Client: What is the target, and where does the binder sit on it?

Consultant: It is a PqqD family protein from Knoellia, possibly a single domain. The site covers several strands, their loops and parts of the neighbouring helices.

Client: Here is the target sequence: MKVQRRQDQVVDWLSRDGETIVLARRSIVRLSDVGAAVFALTERPVDIEDLARGLEAEFGPPGSGSALAATTDAVTELVRHGVVRRSE

And here is the starting nanobody, numbered sequentially along its chain: QVQLQESGGGLVQAGGSLRLSCAASGRTSSIQVVGWFRQAPGKEREFVAAVFLSNGITYNADSVKGRFTISRDNAKNTVSLQMNSLKPEDTAVYYCAALLKGSSTNSTLDYWGQGTQVTVSS

The predicted pose of the binder on its target:
Amino acid sequence: MKVQRRQDQVVDWLSRDGETIVLARRSIVRLSDVGAAVFALTERPVDIEDLARGLEAEFGPPGSGSALAATTDAVTELVRHGVVRRSE
Amino acid sequence: QVQLQESGGGLVQAGGSLRLSCAASGRTSSIQVVGWFRQAPGKEREFVAAVFLSNGITYNADSVKGRFTISRDNAKNTVSLQMNSLKPEDTAVYYCAALLKGSSTNSTLDYWGQGTQVTVSS
Repeated sequence: MKVQRRQDQVVDWLSRDGETIVLARRSIVRLSDVGAAVFALTERPVDIEDLARGLEAEFGPPGSGSALAATTDAVTELVRHGVVRRSE
Repeated sequence: QVQLQESGGGLVQAGGSLRLSCAASGRTSSIQVVGWFRQAPGKEREFVAAVFLSNGITYNADSVKGRFTISRDNAKNTVSLQMNSLKPEDTAVYYCAALLKGSSTNSTLDYWGQGTQVTVSS
């Protein structure tokens, strides 16, 4: 499974002072720190296991559960906001 | 709580101009971004323009760049959309929406106005 930024929906974004705000065709979304890292790492398609390793390298292991499980939850939330999509 | 109300819509000929206003009331100091969206009949709602209230940085969708200008008046708690060189394709209901200053979680637009109709005749 790969994750990629919804290039067809993202119009632009602004990142500063640790905050990322995505301007999309149907909404405006302020991203959490983890959400912003997912967004930054998925300009091109990324395997979800590689994404999880990248997030763990940046933020450390999650407080509970696996890094892959936490990454999957973060991706699911950004899919719901229309910021990223899953693909094969 | 925040309430938003649009005004300034109407009927105009192609090439004409309109100025929309979005008046905010309630806890207006909590608003971070105001955006304009539009929805034409049978189409999904689409982004038009946004302004960040703290610093005035703006962004316009490509389809309206050079024709529409979003601006803020923090003293009056209003955001305006100046729409010039209007085309029939700009016909839609225009909504303003607000993103509040927030928590550390992902957040999206919390408050929407009721909409104002813009109709551009050829």

Consultant: All structures here are computed, and each change in binding reflects a model's judgement of the interface, not a measurement. Each candidate is compared with the template, the best design so far.

Client: What does G102Y do in CDR3?

Consultant: It ranks lower. Like glycine, tyrosine only grazes target R30, although binder L99 gains packing against target I21 and R30. The contacts don't explain the drop.

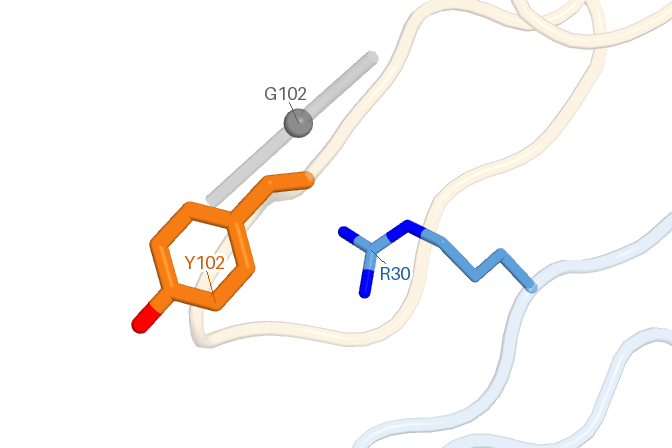
G102Y near target R30, with the old side chain gray, the new one orange and target residues blue. Dashes in these pictures mark polar contacts in a single prediction; a bond that most other predictions lack is treated as absent in the text.

Client: And G102T?

Consultant: This is also expected to hurt. Threonine hydrogen-bonds to target R30, but binder Q32 and L100 lose their bonds to that arginine. Since both replacements rank lower, the loop may need glycine's flexibility.

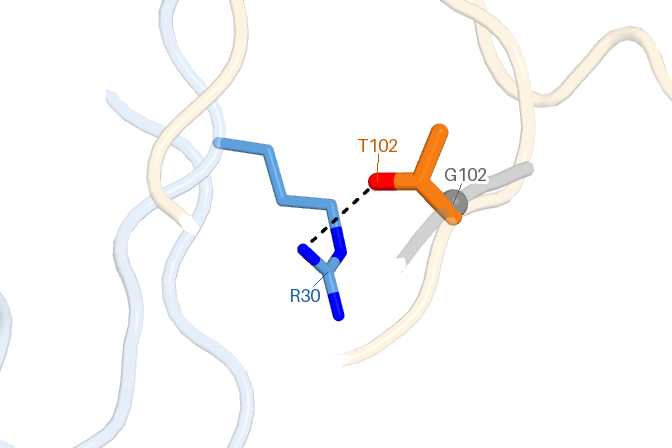
G102T beside target R30.

Client: What about T108I, also in CDR3?

Consultant: A weaker binder is expected. Threonine hydrogen-bonds to target S27 and the I28 backbone. Isoleucine packs against target S27, V29 and H81 but has no hydroxyl, and a new backbone bond from binder L109 to target I28 apparently doesn't compensate.

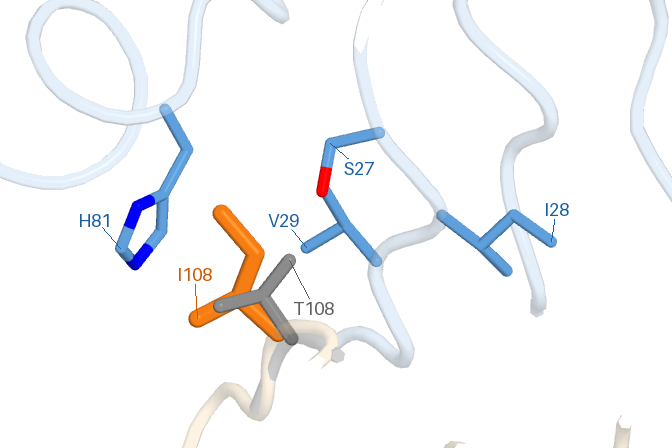
T108I with target S27, I28, V29 and H81.

Client: How does F52M/N106D fare?

Consultant: The pair ranks lower. In CDR2, methionine keeps phenylalanine's contacts with target L14 and I21. In CDR3, aspartate bonds to target S32 and touches L31, but loses asparagine's hydrogen bond and packing with target E77. Two acids may repel, though this candidate cannot separate the substitutions.

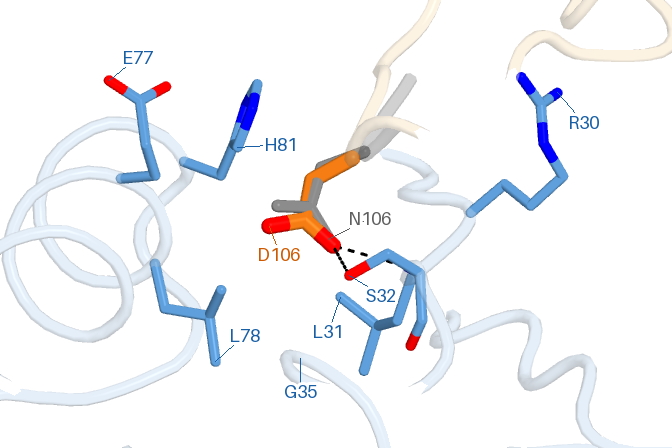
N106D among target R30, L31, S32, E77, L78 and H81.

Client: And F52M alone?

Consultant: It ranks about level, so the template stays. Methionine covers the same hydrophobic pair, target L14 and I21. That points to N106D as the likely cost in the double substitution.

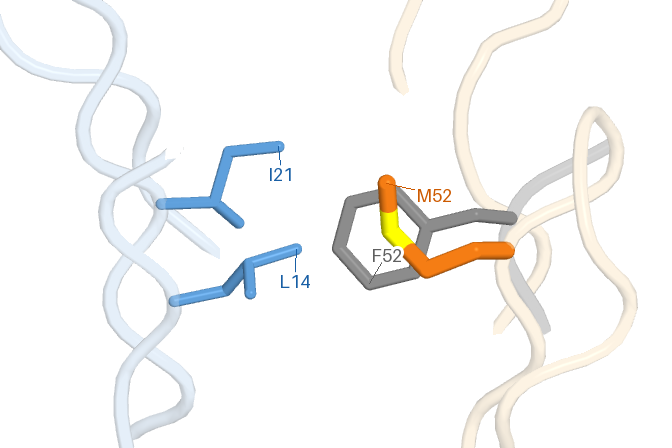
F52M against target L14 and I21.

Client: What happens with L109D in CDR3?

Consultant: It ranks higher and becomes the template. Leucine packs against target S27 and I28, whereas aspartate just brushes R26 and S27. Binder L99 now packs against target I21, I28 and R30, while binder N106 loses its bonds to target S32 and E77. The gain may come from this resettling, or from placing an acid near the positive R26, though no salt bridge appears.

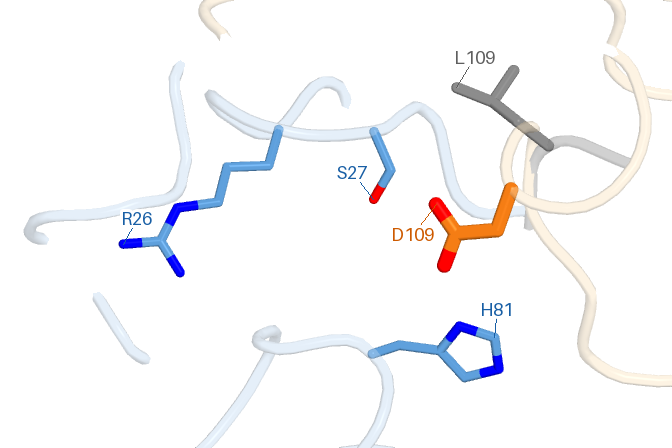
L109D near target R26, S27 and H81, with the old binder laid onto the new pose.

Client: What does L99Y do in that loop?

Consultant: It is expected to hurt badly. Leucine nestles against target I21, I28, V29 and R30, and with tyrosine the model cannot place the binder reliably. The space probably cannot take a long ring with a polar tip.

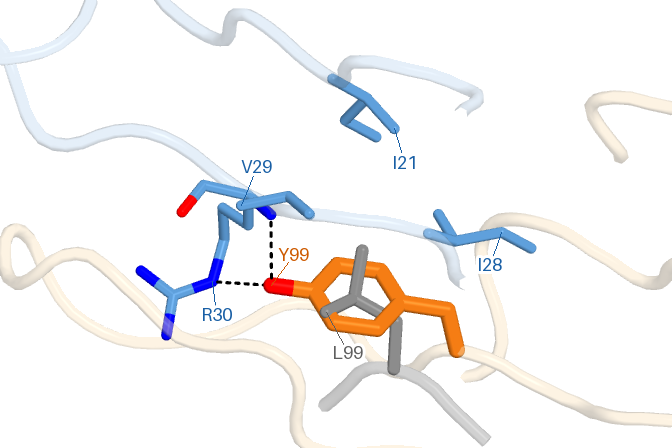
L99Y with target I21, I28, V29 and R30.

Client: How about T108N?

Consultant: That ranks lower. In this template, threonine packs against target I28 and hydrogen-bonds to its backbone, while asparagine only rests against target H81. Together with isoleucine's result, this suggests that threonine's compact shape and hydroxyl both matter.

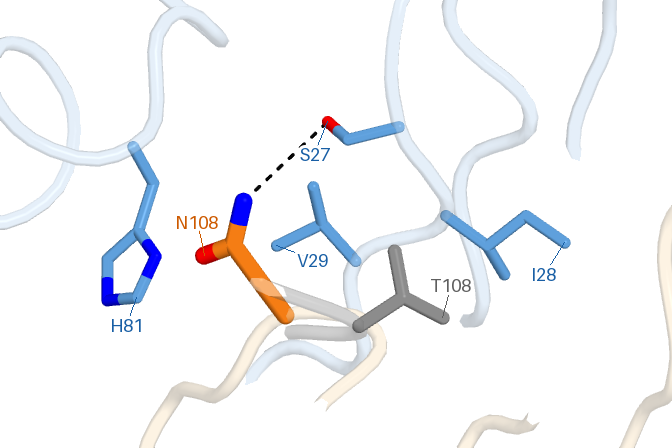
T108N with target S27, I28, V29 and H81.

Client: And D109V?

Consultant: It is expected to be a weaker binder. Valine gains packing and a backbone bond with target I28, and binder N106 regains target S32 and E77. However, binder G102 and S104 lose their bonds to target R30, and binder T105 leaves target L31. Aspartate outranks both hydrophobic residues here, perhaps through its charge or its effect on the loop.

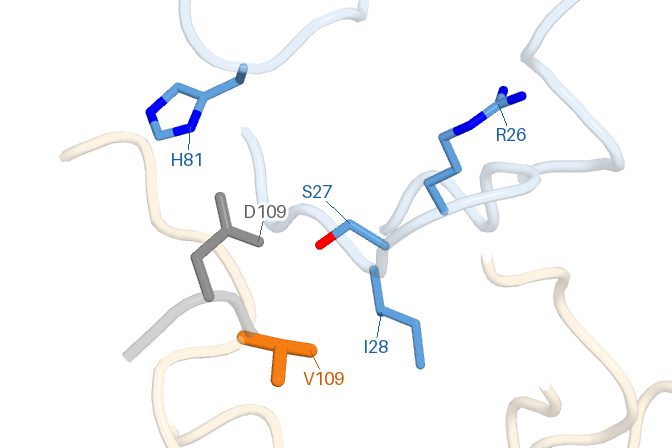
D109V near target R26, S27, I28 and H81.

Client: What about S104W in CDR3?

Consultant: It ranks far lower. Serine makes a backbone hydrogen bond with target R30, while tryptophan leaves no trustworthy binding arrangement. Its bulky double ring may disrupt the loop's fit.

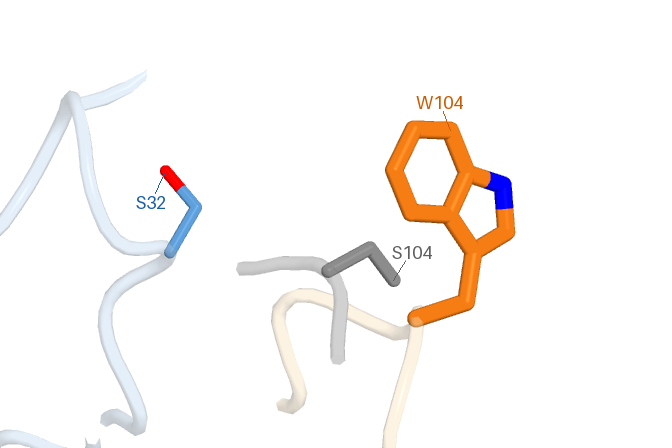
S104W near target S32.

Client: How does S54N/Y59R do in CDR2?

Consultant: The pair is expected to help, and both go into the template. Position 54 has no stable target contact before or after. Tyrosine 59 packs against target V11, D12 and L23; arginine keeps the latter two and adds a salt bridge to D12. Binder V33, F47 and I57 also gain packing on target I28, L23 and L14, respectively. The charge pairing is a plausible cause, but neither substitution is tested alone.

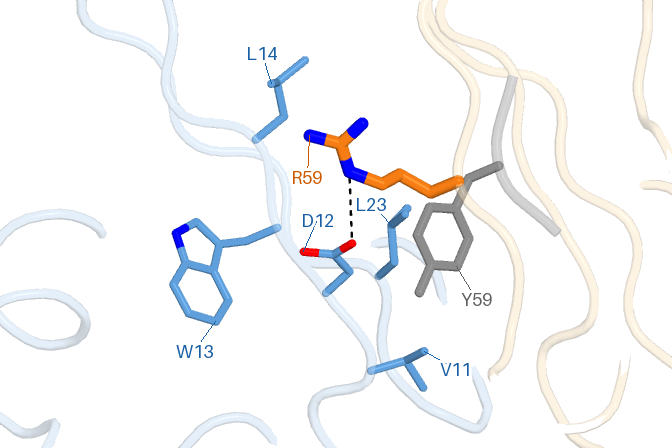
Y59R with target V11, D12, W13, L14 and L23.

Client: What does Q32K do in CDR1?

Consultant: It ranks lower. Glutamine hydrogen-bonds to both target E19 and R30. Lysine keeps the packing on target I21 and forms a salt bridge with E19, but loses R30. A neutral amide probably suits a spot between opposite charges better.

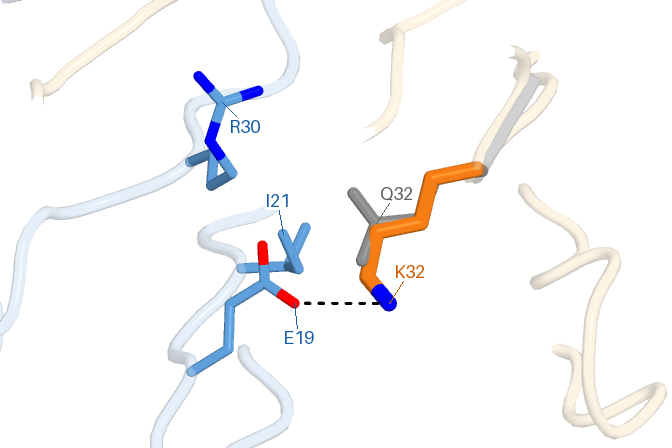
Q32K with target E19, I21 and R30.

Client: And R59H?

Consultant: Expect a weaker binder. Histidine still packs against target D12 and L23, but a hydrogen bond replaces the salt bridge, and binder I57 leaves target L14. Although binder E46 gains a salt bridge to target R25, the result suggests that D12 prefers a fully positive partner.

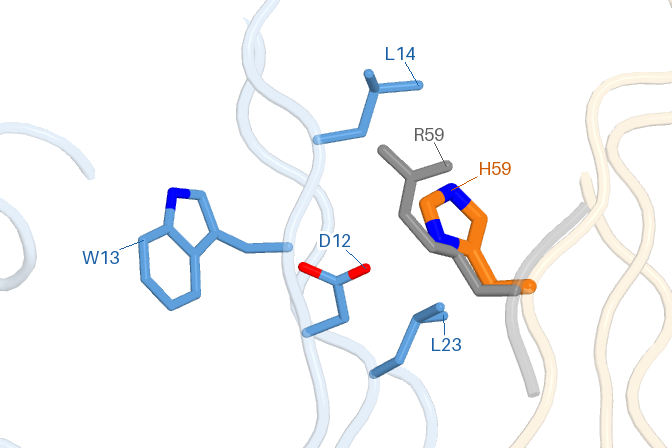
R59H with target D12, W13, L14 and L23.

Client: What about F52Y/S104Y?

Consultant: Together they are expected to hurt. Tyrosine 52 keeps target L14 and I21 but loses L23. Tyrosine 104 makes a backbone bond with target R30, which serine barely reaches in this template. A hydroxyl on the hydrophobic patch or bulk in CDR3 could be responsible.

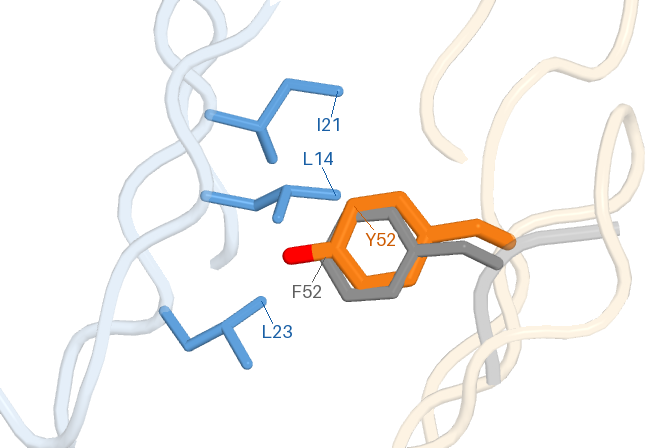
F52Y against target L14, I21 and L23.

Client: And G35L/F52Y?

Consultant: This ranks far lower, with no dependable model of the complex. In the template, binder G35 in CDR1 lies just within reach of target I28, and binder F52 covers target L14, I21 and L23. The previous candidate still docks with F52Y, so crowding by leucine is the likelier cause, though it isn't isolated.

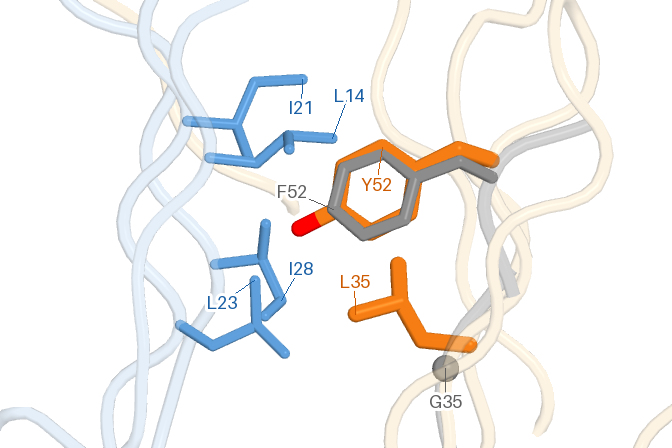
G35L/F52Y with target L14, I21, L23 and I28.

Client: What happens with D110N in CDR3?

Consultant: It is expected to be a stronger binder and becomes the template. Aspartate has no lasting target contact, whereas asparagine packs against target I28 and hydrogen-bonds to its backbone, as binder T108 loses its own bond there. Binder S104 also gains a bond to the target D33 backbone. The amide can donate a hydrogen bond and carries no charge, which probably suits this strand.

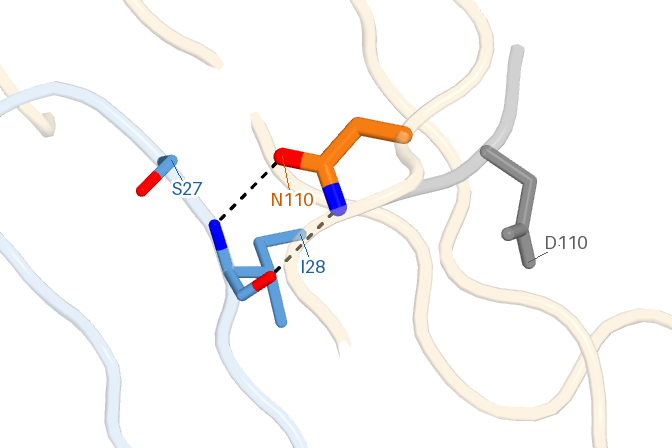
D110N beside target S27 and I28.

Client: How about N55P in CDR2?

Consultant: The ranking is essentially unchanged, so the template stays. Asparagine skims target L14 and R16, and proline packs against R16. This peripheral contact seems to matter little.

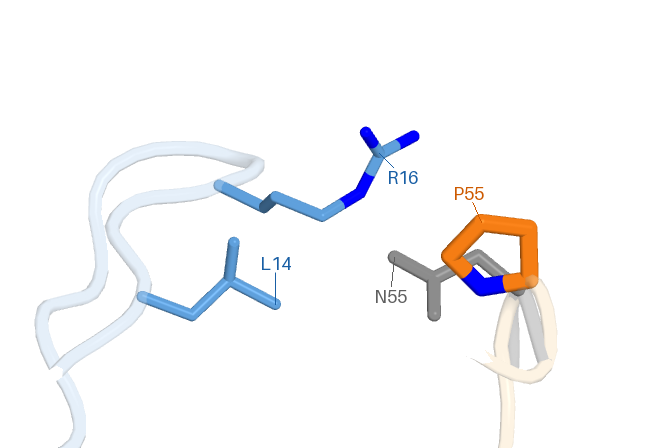
N55P near target L14 and R16.

Client: And A50L/N106E?

Consultant: A much weaker binder is expected. At position 50 in CDR2, leucine touches target L23 as alanine does, but binder V33, F52 and I57 lose packing on target I28, L23 and L14, respectively. In this template, binder N106 bonds to target S32 and E77; glutamate keeps a bond to S32 and touches target L31 and L78, but loses E77. Crowding and charge repulsion could both contribute.

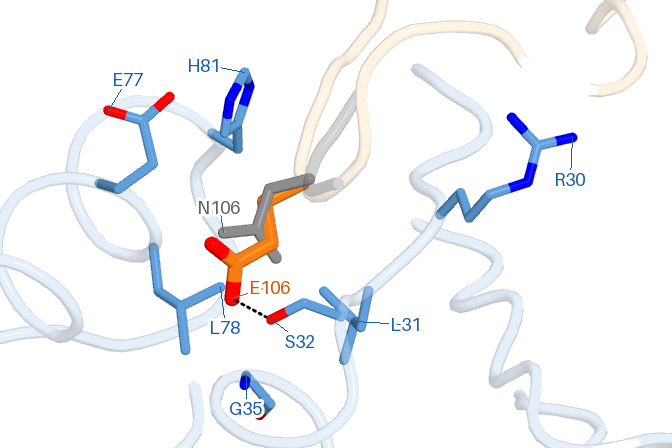
N106E among target R30, L31, S32, E77, L78 and H81.

Client: Which design is best overall?

Consultant: The one carrying S54N/Y59R/L109D/D110N. It ranks far higher than the start, with a confidently predicted interface.

Its sequence is: QVQLQESGGGLVQAGGSLRLSCAASGRTSSIQVVGWFRQAPGKEREFVAAVFLNNGITRNADSVKGRFTISRDNAKNTVSLQMNSLKPEDTAVYYCAALLKGSSTNSTDNYWGQGTQVTVSS

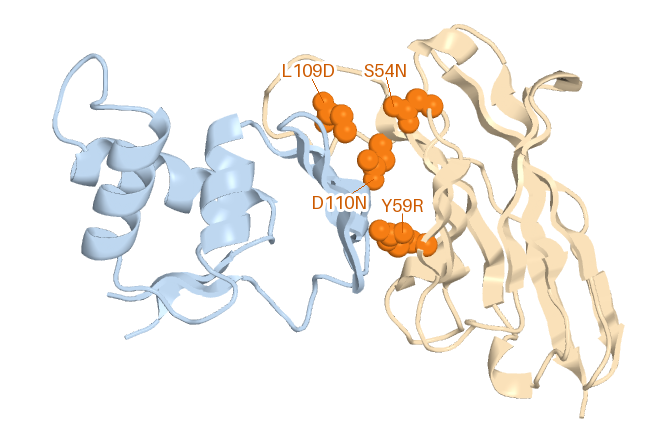
The final complex, with the target pale blue, the binder pale orange and the changed side chains as orange spheres.

Client: So what does this target want from a binder?

Consultant: The predictions favor closely fitted hydrophobic side chains over target L14, I21, L23 and I28: leucine at binder position 99 and phenylalanine or methionine at 52, supported by V33, A50 and I57. The framework contributes throughout, with binder F37 and F47 against the target's R25 region and binder E44 pairing with target R26, though none of these is varied.

Around that core, they favor arginine at binder 59 facing target D12, and neutral amides elsewhere: binder Q32 by target E19, N106 by target S32 and E77, and N110 on the target I28 backbone. In CDR3 they also prefer glycine at 102, threonine at 108 and aspartate at 109.

They disfavor large rings at binder 99 and 104, lysine at 32 and hydrophobic residues at 109. On the weaker evidence of paired substitutions, they also argue against acids at 106, tyrosine at 52 and extra bulk at 35 or 50. A new contact is often not enough, because it can displace others nearby.